Review of a minibinder against a phage head-tail adaptor

The starting design was a 70-residue minibinder that laid two helices across strands and loops of its target, a phage head-tail adaptor from Bacillota.

Target sequence: MEGLKLNTLLELWGMVPFKNELGENDTREGKIKDIWCEVISIGGSVSTISNTEIEYSSVTHKIRCRKLSIKEPSKDMSFKDKEGNKYEVQYFQRDFKKNKFIEFMTKILYE

Starting design: SAEQEAIEEYQYNQRMVRYIQRVLQKGGLSPEDQEHYEQMLRVFQGDRQMVKELIQELRREKRSGHHHHH

Co-folded model of the target and the binder:
């Protein structure tokens, strides 16, 4: 197993610095960078019962990338593919077995 | 350590940059493949630069109070 087949180029979206019309530093949602990922469809999701009872049933895809390709991972981020599908981050975790990777558990929004 | 992890990531991106540059220098690619490898190159070069800046920042934080940016 290679474990390093990050063969899908996605756009990483989140809060980006922006100079507004007055020339002042500001932020808005925007494209942060292109990022190599592995996109893994999670078939037939099974709700994991937790104390919160939230949103595990909405996770559709696991997106893996190298940990240090993202400066500050955040739940407010999303990924976008070339077909315009958006993957909203629900939560993320470090890949315990492969310390150089991070996994995002996402919900796809078809456009 | 955080610095050691960053150095290893820099080296990874450097290897990928060198590989892609050799593929592009060899030539013989279709226009689509050429564009694809050029995009790959840009992404790895950007990641290499970001990690380089992280290494520099980690080293600066160890030398408190010596430099101010801007």
């Amino acid at each position: 197993m290679e474990g390093l087949k990050l063969n899908t180029l996605l756009e990483l979206w989140g809060m980006v610095p922006f100079k507004n019309e007055l020339g002042e530093n500001d932020t808005r949602e925007g494209k942060i960078k292109d990022i190599w990922c592995e996109v893994i469809s999670i078939g037939g999701s099974v709700s994991t019962i937790s104390n919160t009872e939230i949103e595990y049933s909405s996770v559709t895809h696991k997106i893996r990338c190298r940990k240090l390709s993202i400066k500050e991972p955040s739940k407010d981020m999303s990924f976008k593919d070339k077909e315009g599908n958006k993957y909203e981050v629900q939560y993320f975790q470090r890949d315990f077995k492969k310390n150089k990777f991070i996994e995002f558990m996402t919900k796809i929004l078809y456009e | 350590s955080a610095e050691q992890e960053a150095i290893e990531e820099y080296q990874y991106n450097q290897r990928m940059v060198r590989y892609i540059q050799r593929v592009l220098q060899k030539g013989g690619l279709s226009p689509e493949d050429q564009e694809h490898y050029e995009q790959m190159l840009r992404v790895f070069q950007g990641d290499r630069q970001m990690v380089k800046e992280l290494i520099q920042e980690l080293r600066r934080e160890k030398r408190s109070g010596h430099h101010h940016h801007h």

On the binder's first helix, Glu5, Glu8 and Glu9 formed salt bridges with target Lys67, Lys100 and Arg66, respectively, and Tyr12 leaned on that same arginine. On the second helix, Met40, Val43 and Phe44 gathered around target Trp36, while Gln39 met target Leu9, Asp47 paired with target Lys33 and Met50 rested on target Ser69.

All structures and binding outcomes here were computed, and none was checked by experiment. Each mutant was made from, and compared with, the best design at that point, called the template.

1. The first edit was valine 43 to leucine, where the valine had sat against target Asp34 and Trp36. The mutant was expected to bind more weakly than the template and was dropped. Leu43 kept those partners and reached target Leu9. Binder His36 and Asp47 also gained contacts, but binder Phe44 came off target Trp36. The longer side chain may have disturbed a close fit.

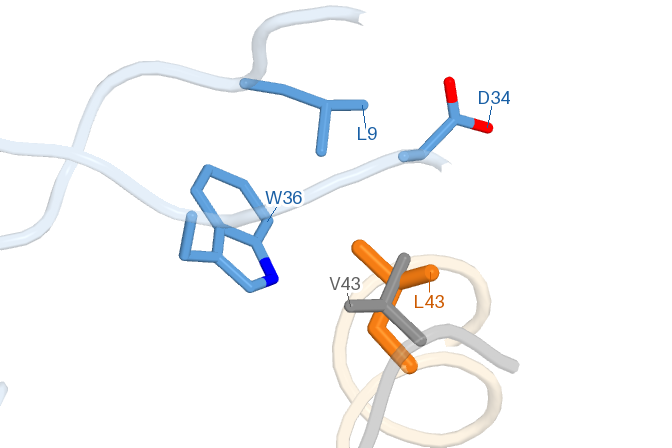
Valine 43 to leucine, with the old side chain in gray, the new one in orange, and target Leu9, Asp34 and Trp36 in blue. Here and below, any dashes link polar atoms that lie close in one sampled model; only those that persist from model to model count as bonds in the text.

2. Aspartate 47 to tyrosine replaced the salt-bridge partner of target Lys33. This likely made for a far looser binder, and the template stood. The mutant could not be placed on the target with confidence, so its contacts were unknown. Lost charge pairing and the bulk of the ring were both plausible causes.

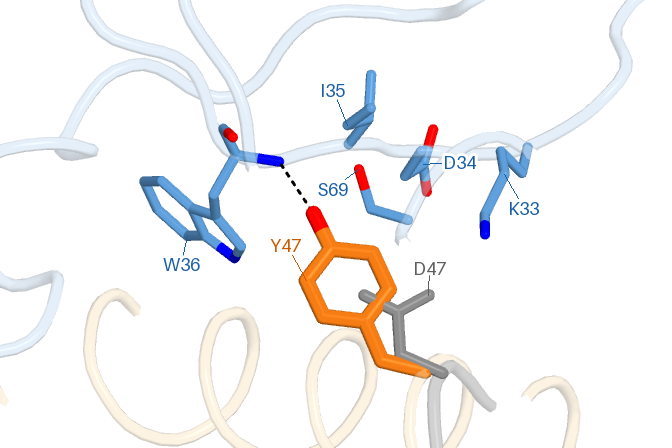
Aspartate 47 to tyrosine, with target Lys33, Asp34, Ile35, Trp36 and Ser69.

3. Aspartate 47 to arginine reversed the charge facing target Lys33. According to the prediction, the binder became far worse at holding the target, and Asp47 stayed. Again no reliable pose emerged. Arginine could have repelled the lysine, but since neutral tyrosine also fared badly, the simpler inference was that the site favored a small, acidic residue.

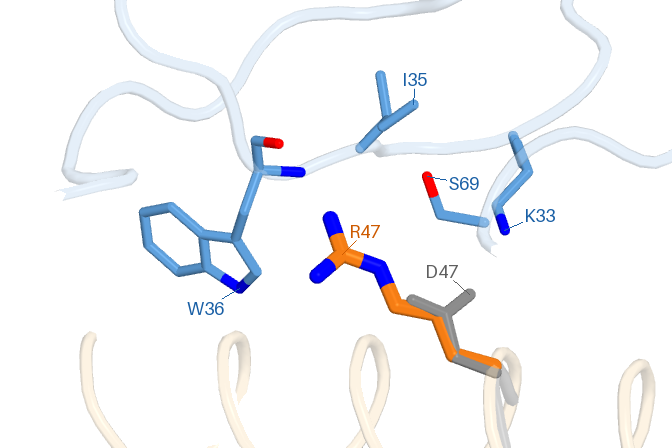
Aspartate 47 to arginine, laid onto the template's pose, with target Lys33, Ile35, Trp36 and Ser69.

4. Methionine 40 to lysine changed a residue lying against target Trp36. The modelled binder held the target about as firmly as before, and the edit was not adopted. Lys40 still lay on the ring and added a hydrogen bond to the backbone of target Leu6. Binder His36 gained contact with target Trp36, while binder Gln39 and Phe44 lost their contacts, so gains and losses may have cancelled.

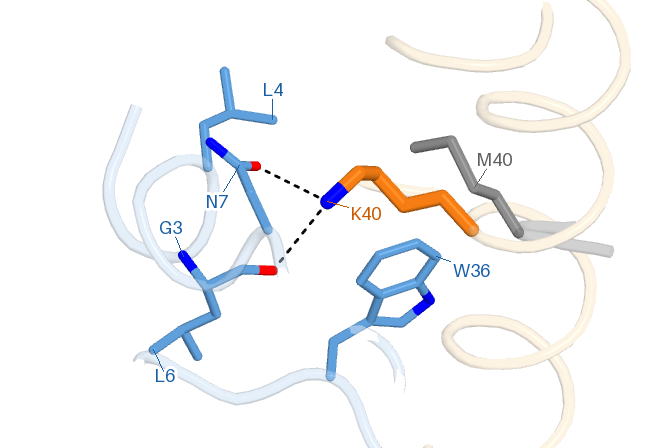
Methionine 40 to lysine, with target Gly3, Leu4, Leu6, Asn7 and Trp36.

5. Isoleucine 20 to alanine shortened a first-helix residue with no steady target contact. Predicted affinity turned out far higher, and this mutant became the template. Ala20 made no steady contact either, but on the second helix His36 now met target Trp36 and Arg42 formed a salt bridge with target Asp34. The effect was probably indirect: alanine is small and favors helices, and it may have let the two helices settle differently.

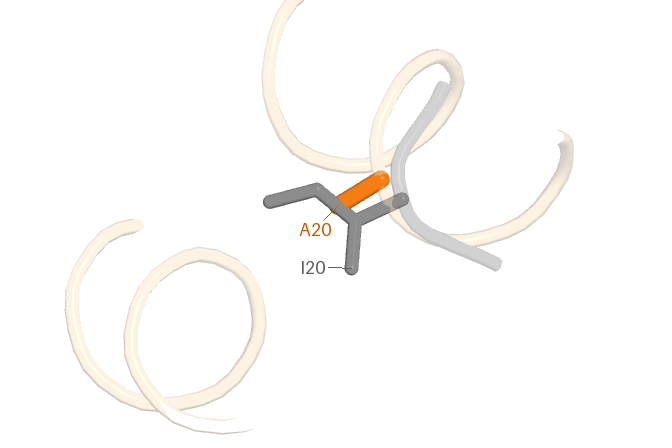
Isoleucine 20 to alanine, with no target residue near enough to be drawn.

6. Glutamate 9 to aspartate shortened a side chain that had lain along target Arg66 and Leu68 while pairing with the arginine's charge. The mutant was expected to bind far more weakly and was discarded. Asp9 kept the salt bridge and the leucine contact, and binder Leu54 also reached that leucine, but the packing against target Arg66 disappeared. Glutamate's extra methylene apparently supplied a fit that charge alone could not.

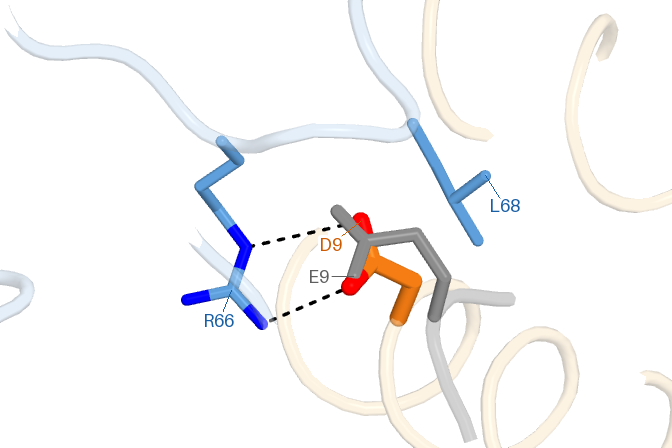
Glutamate 9 to aspartate, with target Arg66 and Leu68.

7. Methionine 16 to glycine removed a first-helix side chain that had only grazed target Met1. The predicted result was a looser binder, so Met16 stayed. Gly16 grazed the same residue, but the salt bridge from binder Arg42 to target Asp34 was lost. Glycine tends to destabilize helices, which may have unsettled the support for the second helix.

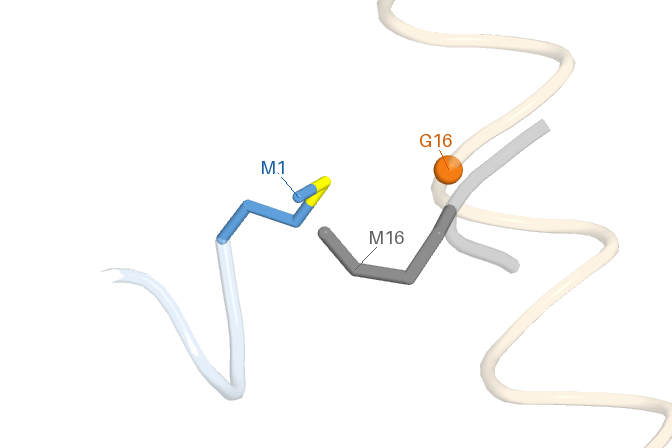
Methionine 16 to glycine, with target Met1.

8. Valine 17 to isoleucine enlarged a first-helix residue that had no lasting contact with the target. The prediction left the binder about equally good at holding on, and the template was unchanged. Ile17 found no partner either, and so conservative an edit was presumably easy to accommodate.

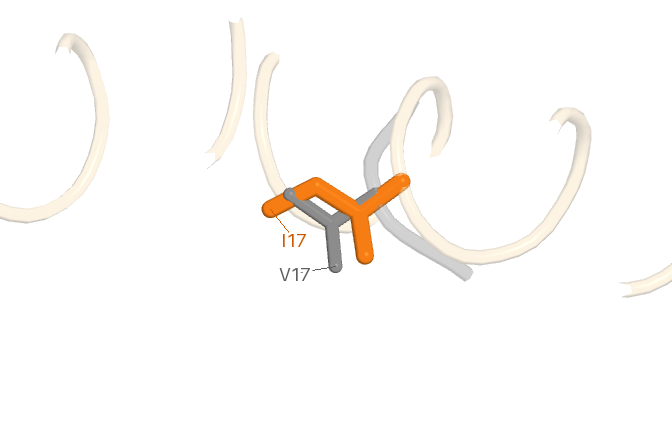
Valine 17 to isoleucine, with no target residue close enough to show.

9. Histidine 36 to phenylalanine exchanged a second-helix ring that rested on target Trp36. The modelled binder held the target about as firmly, and the histidine was retained. Phe36 stayed on the tryptophan and also reached target Met1. Either ring seemed to serve, and contact with the end of the target chain may have been worth little.

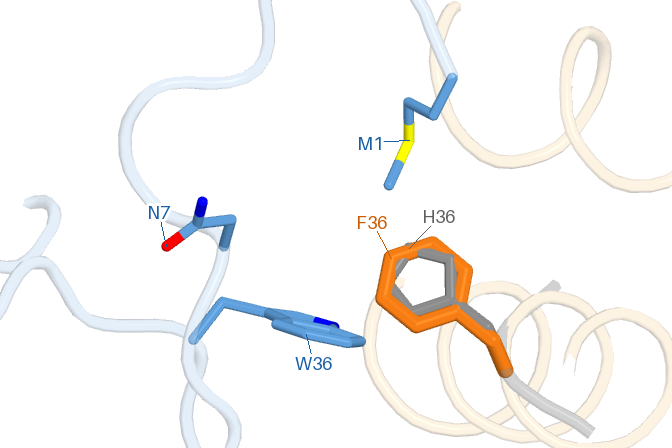
Histidine 36 to phenylalanine, with target Met1, Asn7 and Trp36.

10. Glutamate 8 to aspartate shortened the acid paired with target Lys100. Computed affinity was essentially unchanged, so the template stood. Asp8 kept the salt bridge. In contrast to binder position 9, charge seemed sufficient here, perhaps because a flexible lysine on a loop could adjust to either length.

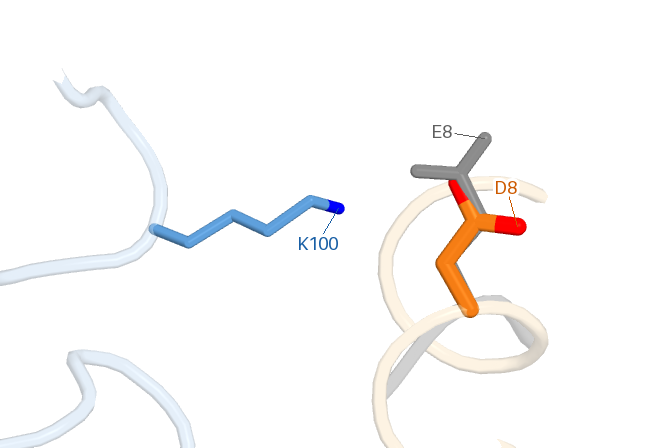
Glutamate 8 to aspartate, with target Lys100.

11. Glutamine 39 to alanine trimmed a side chain that had pressed against target Leu9. The mutant was expected to bind more tightly and became the template, with Ala20 carried along. Ala39 only brushed target Leu9 and Trp36, and nothing was gained elsewhere, so added contacts did not explain the result. A smaller residue may have eased crowding or steadied the helix.

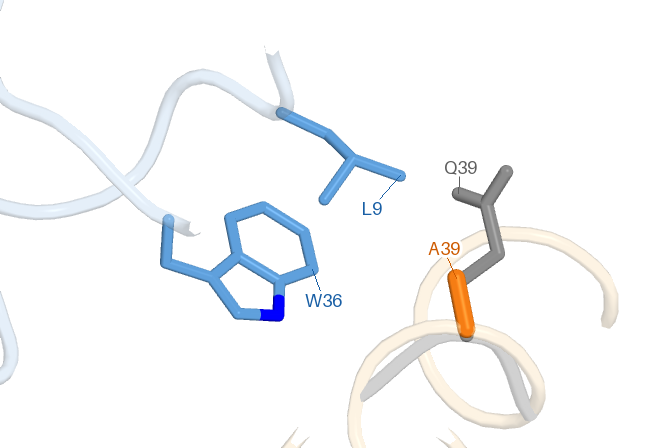
Glutamine 39 to alanine, with target Leu9 and Trp36.

12. Glutamate 5 to histidine replaced the acid paired with target Lys67. The edit likely loosened binding and was set aside. His5 merely skimmed target Leu68 and Asn99. Binder Asp47 gained a hydrogen bond to target Ser69, but this apparently did not repay the loss of a salt bridge to a positively charged patch.

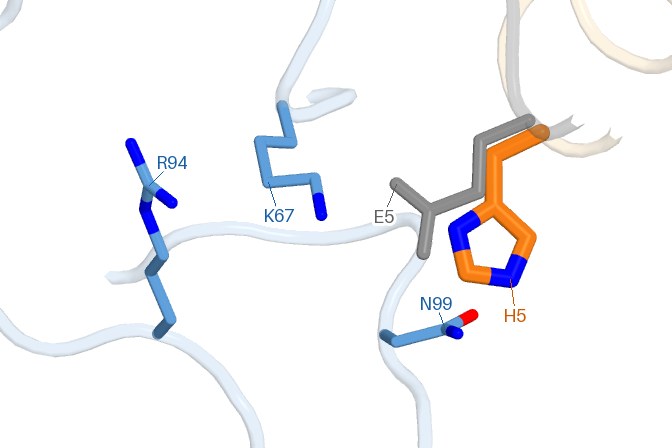
Glutamate 5 to histidine, with target Lys67, Arg94 and Asn99.

13. Methionine 40 to lysine came up again, now alongside Ala20 and Ala39, with the methionine still on target Trp36. According to the prediction, the binder became better at holding the target, and this mutant took over as template. Lys40 lay on the ring and hydrogen-bonded to target Asn7, which binder His36 now also touched, while binder Phe44 left the tryptophan. Lysine's hydrocarbon stem and polar tip plausibly suited a ring with a polar neighbor. Since the same edit had been neutral in mutant 4, its benefit appeared to depend on one or both alanines.

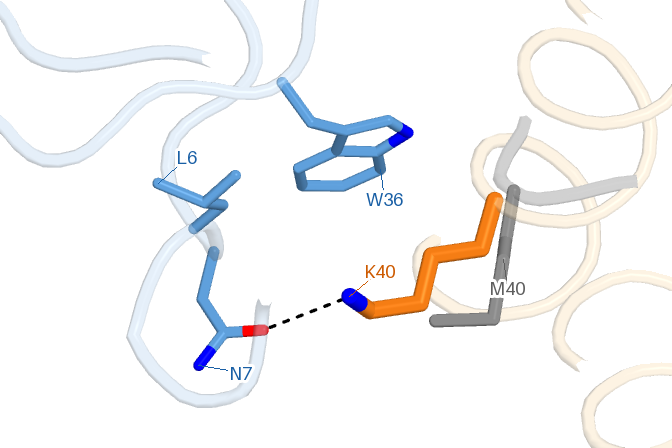
Methionine 40 to lysine, with target Leu6, Asn7 and Trp36.

14. Glutamine 14 to threonine altered a first-helix position without a steady target partner. The modelled binder held on about as firmly, and the edit was not kept. Thr14 likewise had no partner. Binder Met50 picked up a contact with target Lys71, seemingly too peripheral to matter.

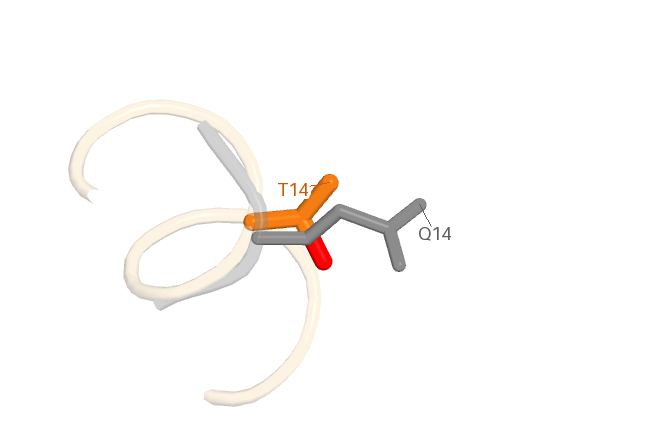
Glutamine 14 to threonine, with no target residue near enough to appear.

15. Arginine 15 to aspartate reversed a first-helix charge that had no stable contact with the target. Predicted affinity came out about the same, and Arg15 remained. Asp15 did not engage the target either, which probably explained why the sign of the charge mattered so little.

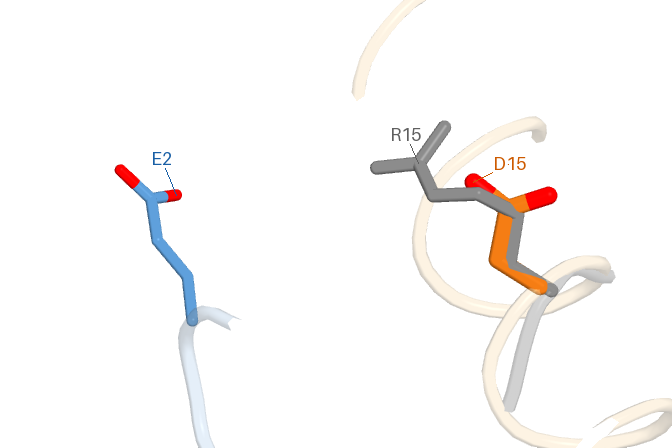
Arginine 15 to aspartate, with target Glu2.

16. Alanine 39 to methionine lengthened a residue that had lightly touched target Leu9 and Trp36. The mutant was expected to bind more weakly, so Ala39 stayed. Met39 pressed on target Leu9, as glutamine once had. With both a polar and a nonpolar long side chain trailing alanine, small size seemed to be what this position favored.

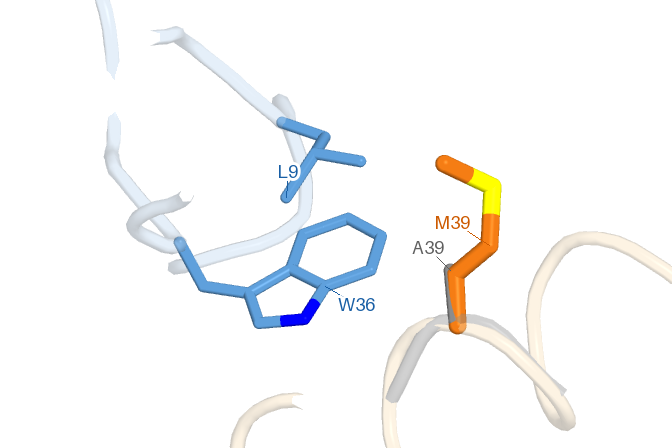
Alanine 39 to methionine, with target Leu9 and Trp36.

17. Arginine 15 to lysine kept the positive charge at a position with no steady target contact. The binder was predicted to be neither appreciably tighter nor looser, and the template stood. Lys15 found no partner, and binder His36 slipped off target Asn7 at little apparent cost. Together with the aspartate mutant, this suggested a tolerant position.

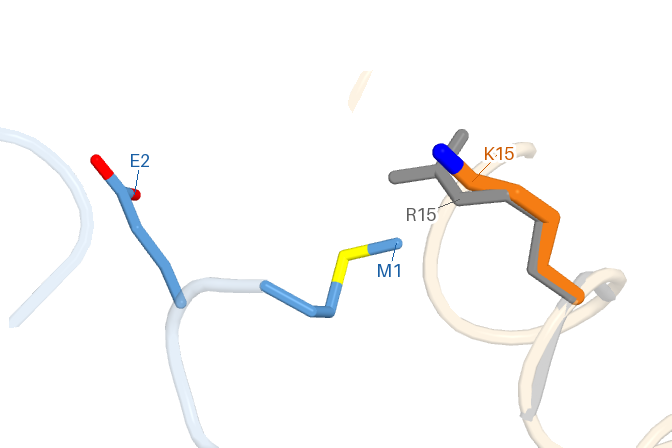
Arginine 15 to lysine, with target Met1 and Glu2.

The best design overall was mutant 13, which combined isoleucine 20 to alanine, glutamine 39 to alanine and methionine 40 to lysine. It was predicted to bind far better than the starting design, and its interface was modelled with confidence.

Final design: SAEQEAIEEYQYNQRMVRYAQRVLQKGGLSPEDQEHYEAKLRVFQGDRQMVKELIQELRREKRSGHHHHH

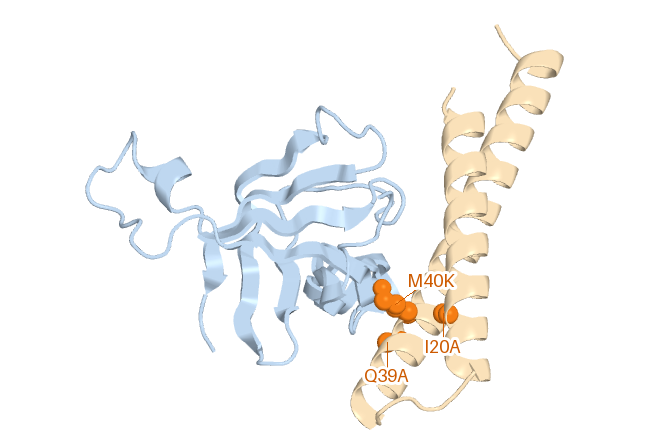
The final complex, with the target in pale blue, the binder in pale orange and the side chains that differ from the start as orange spheres.

The predictions favored a binder that met this target's basic residues with acids: Glu5 for target Lys67, glutamate or aspartate at position 8 for target Lys100, Glu9 for target Arg66 and Asp47 for target Lys33. Binder Arg42 supplied the opposite pairing, with target Asp34, although it was never edited, nor were the packing residues Tyr12 and Met50. Around target Trp36, the preferred binder residues were histidine or phenylalanine at 36, alanine at 39, valine at 43 and, with both alanine edits in place, lysine at 40. Away from the interface, alanine at binder position 20 gave the largest predicted gain, while positions 14, 15 and 17 tolerated the edits tried.

The predictions argued most strongly against shortening binder Glu9 or replacing binder Asp47 with a large, nonacidic residue. They also disfavored giving up the acid at binder position 5, placing glycine at 16, and using longer side chains at 39 or 43, even where these made more contact with target Leu9.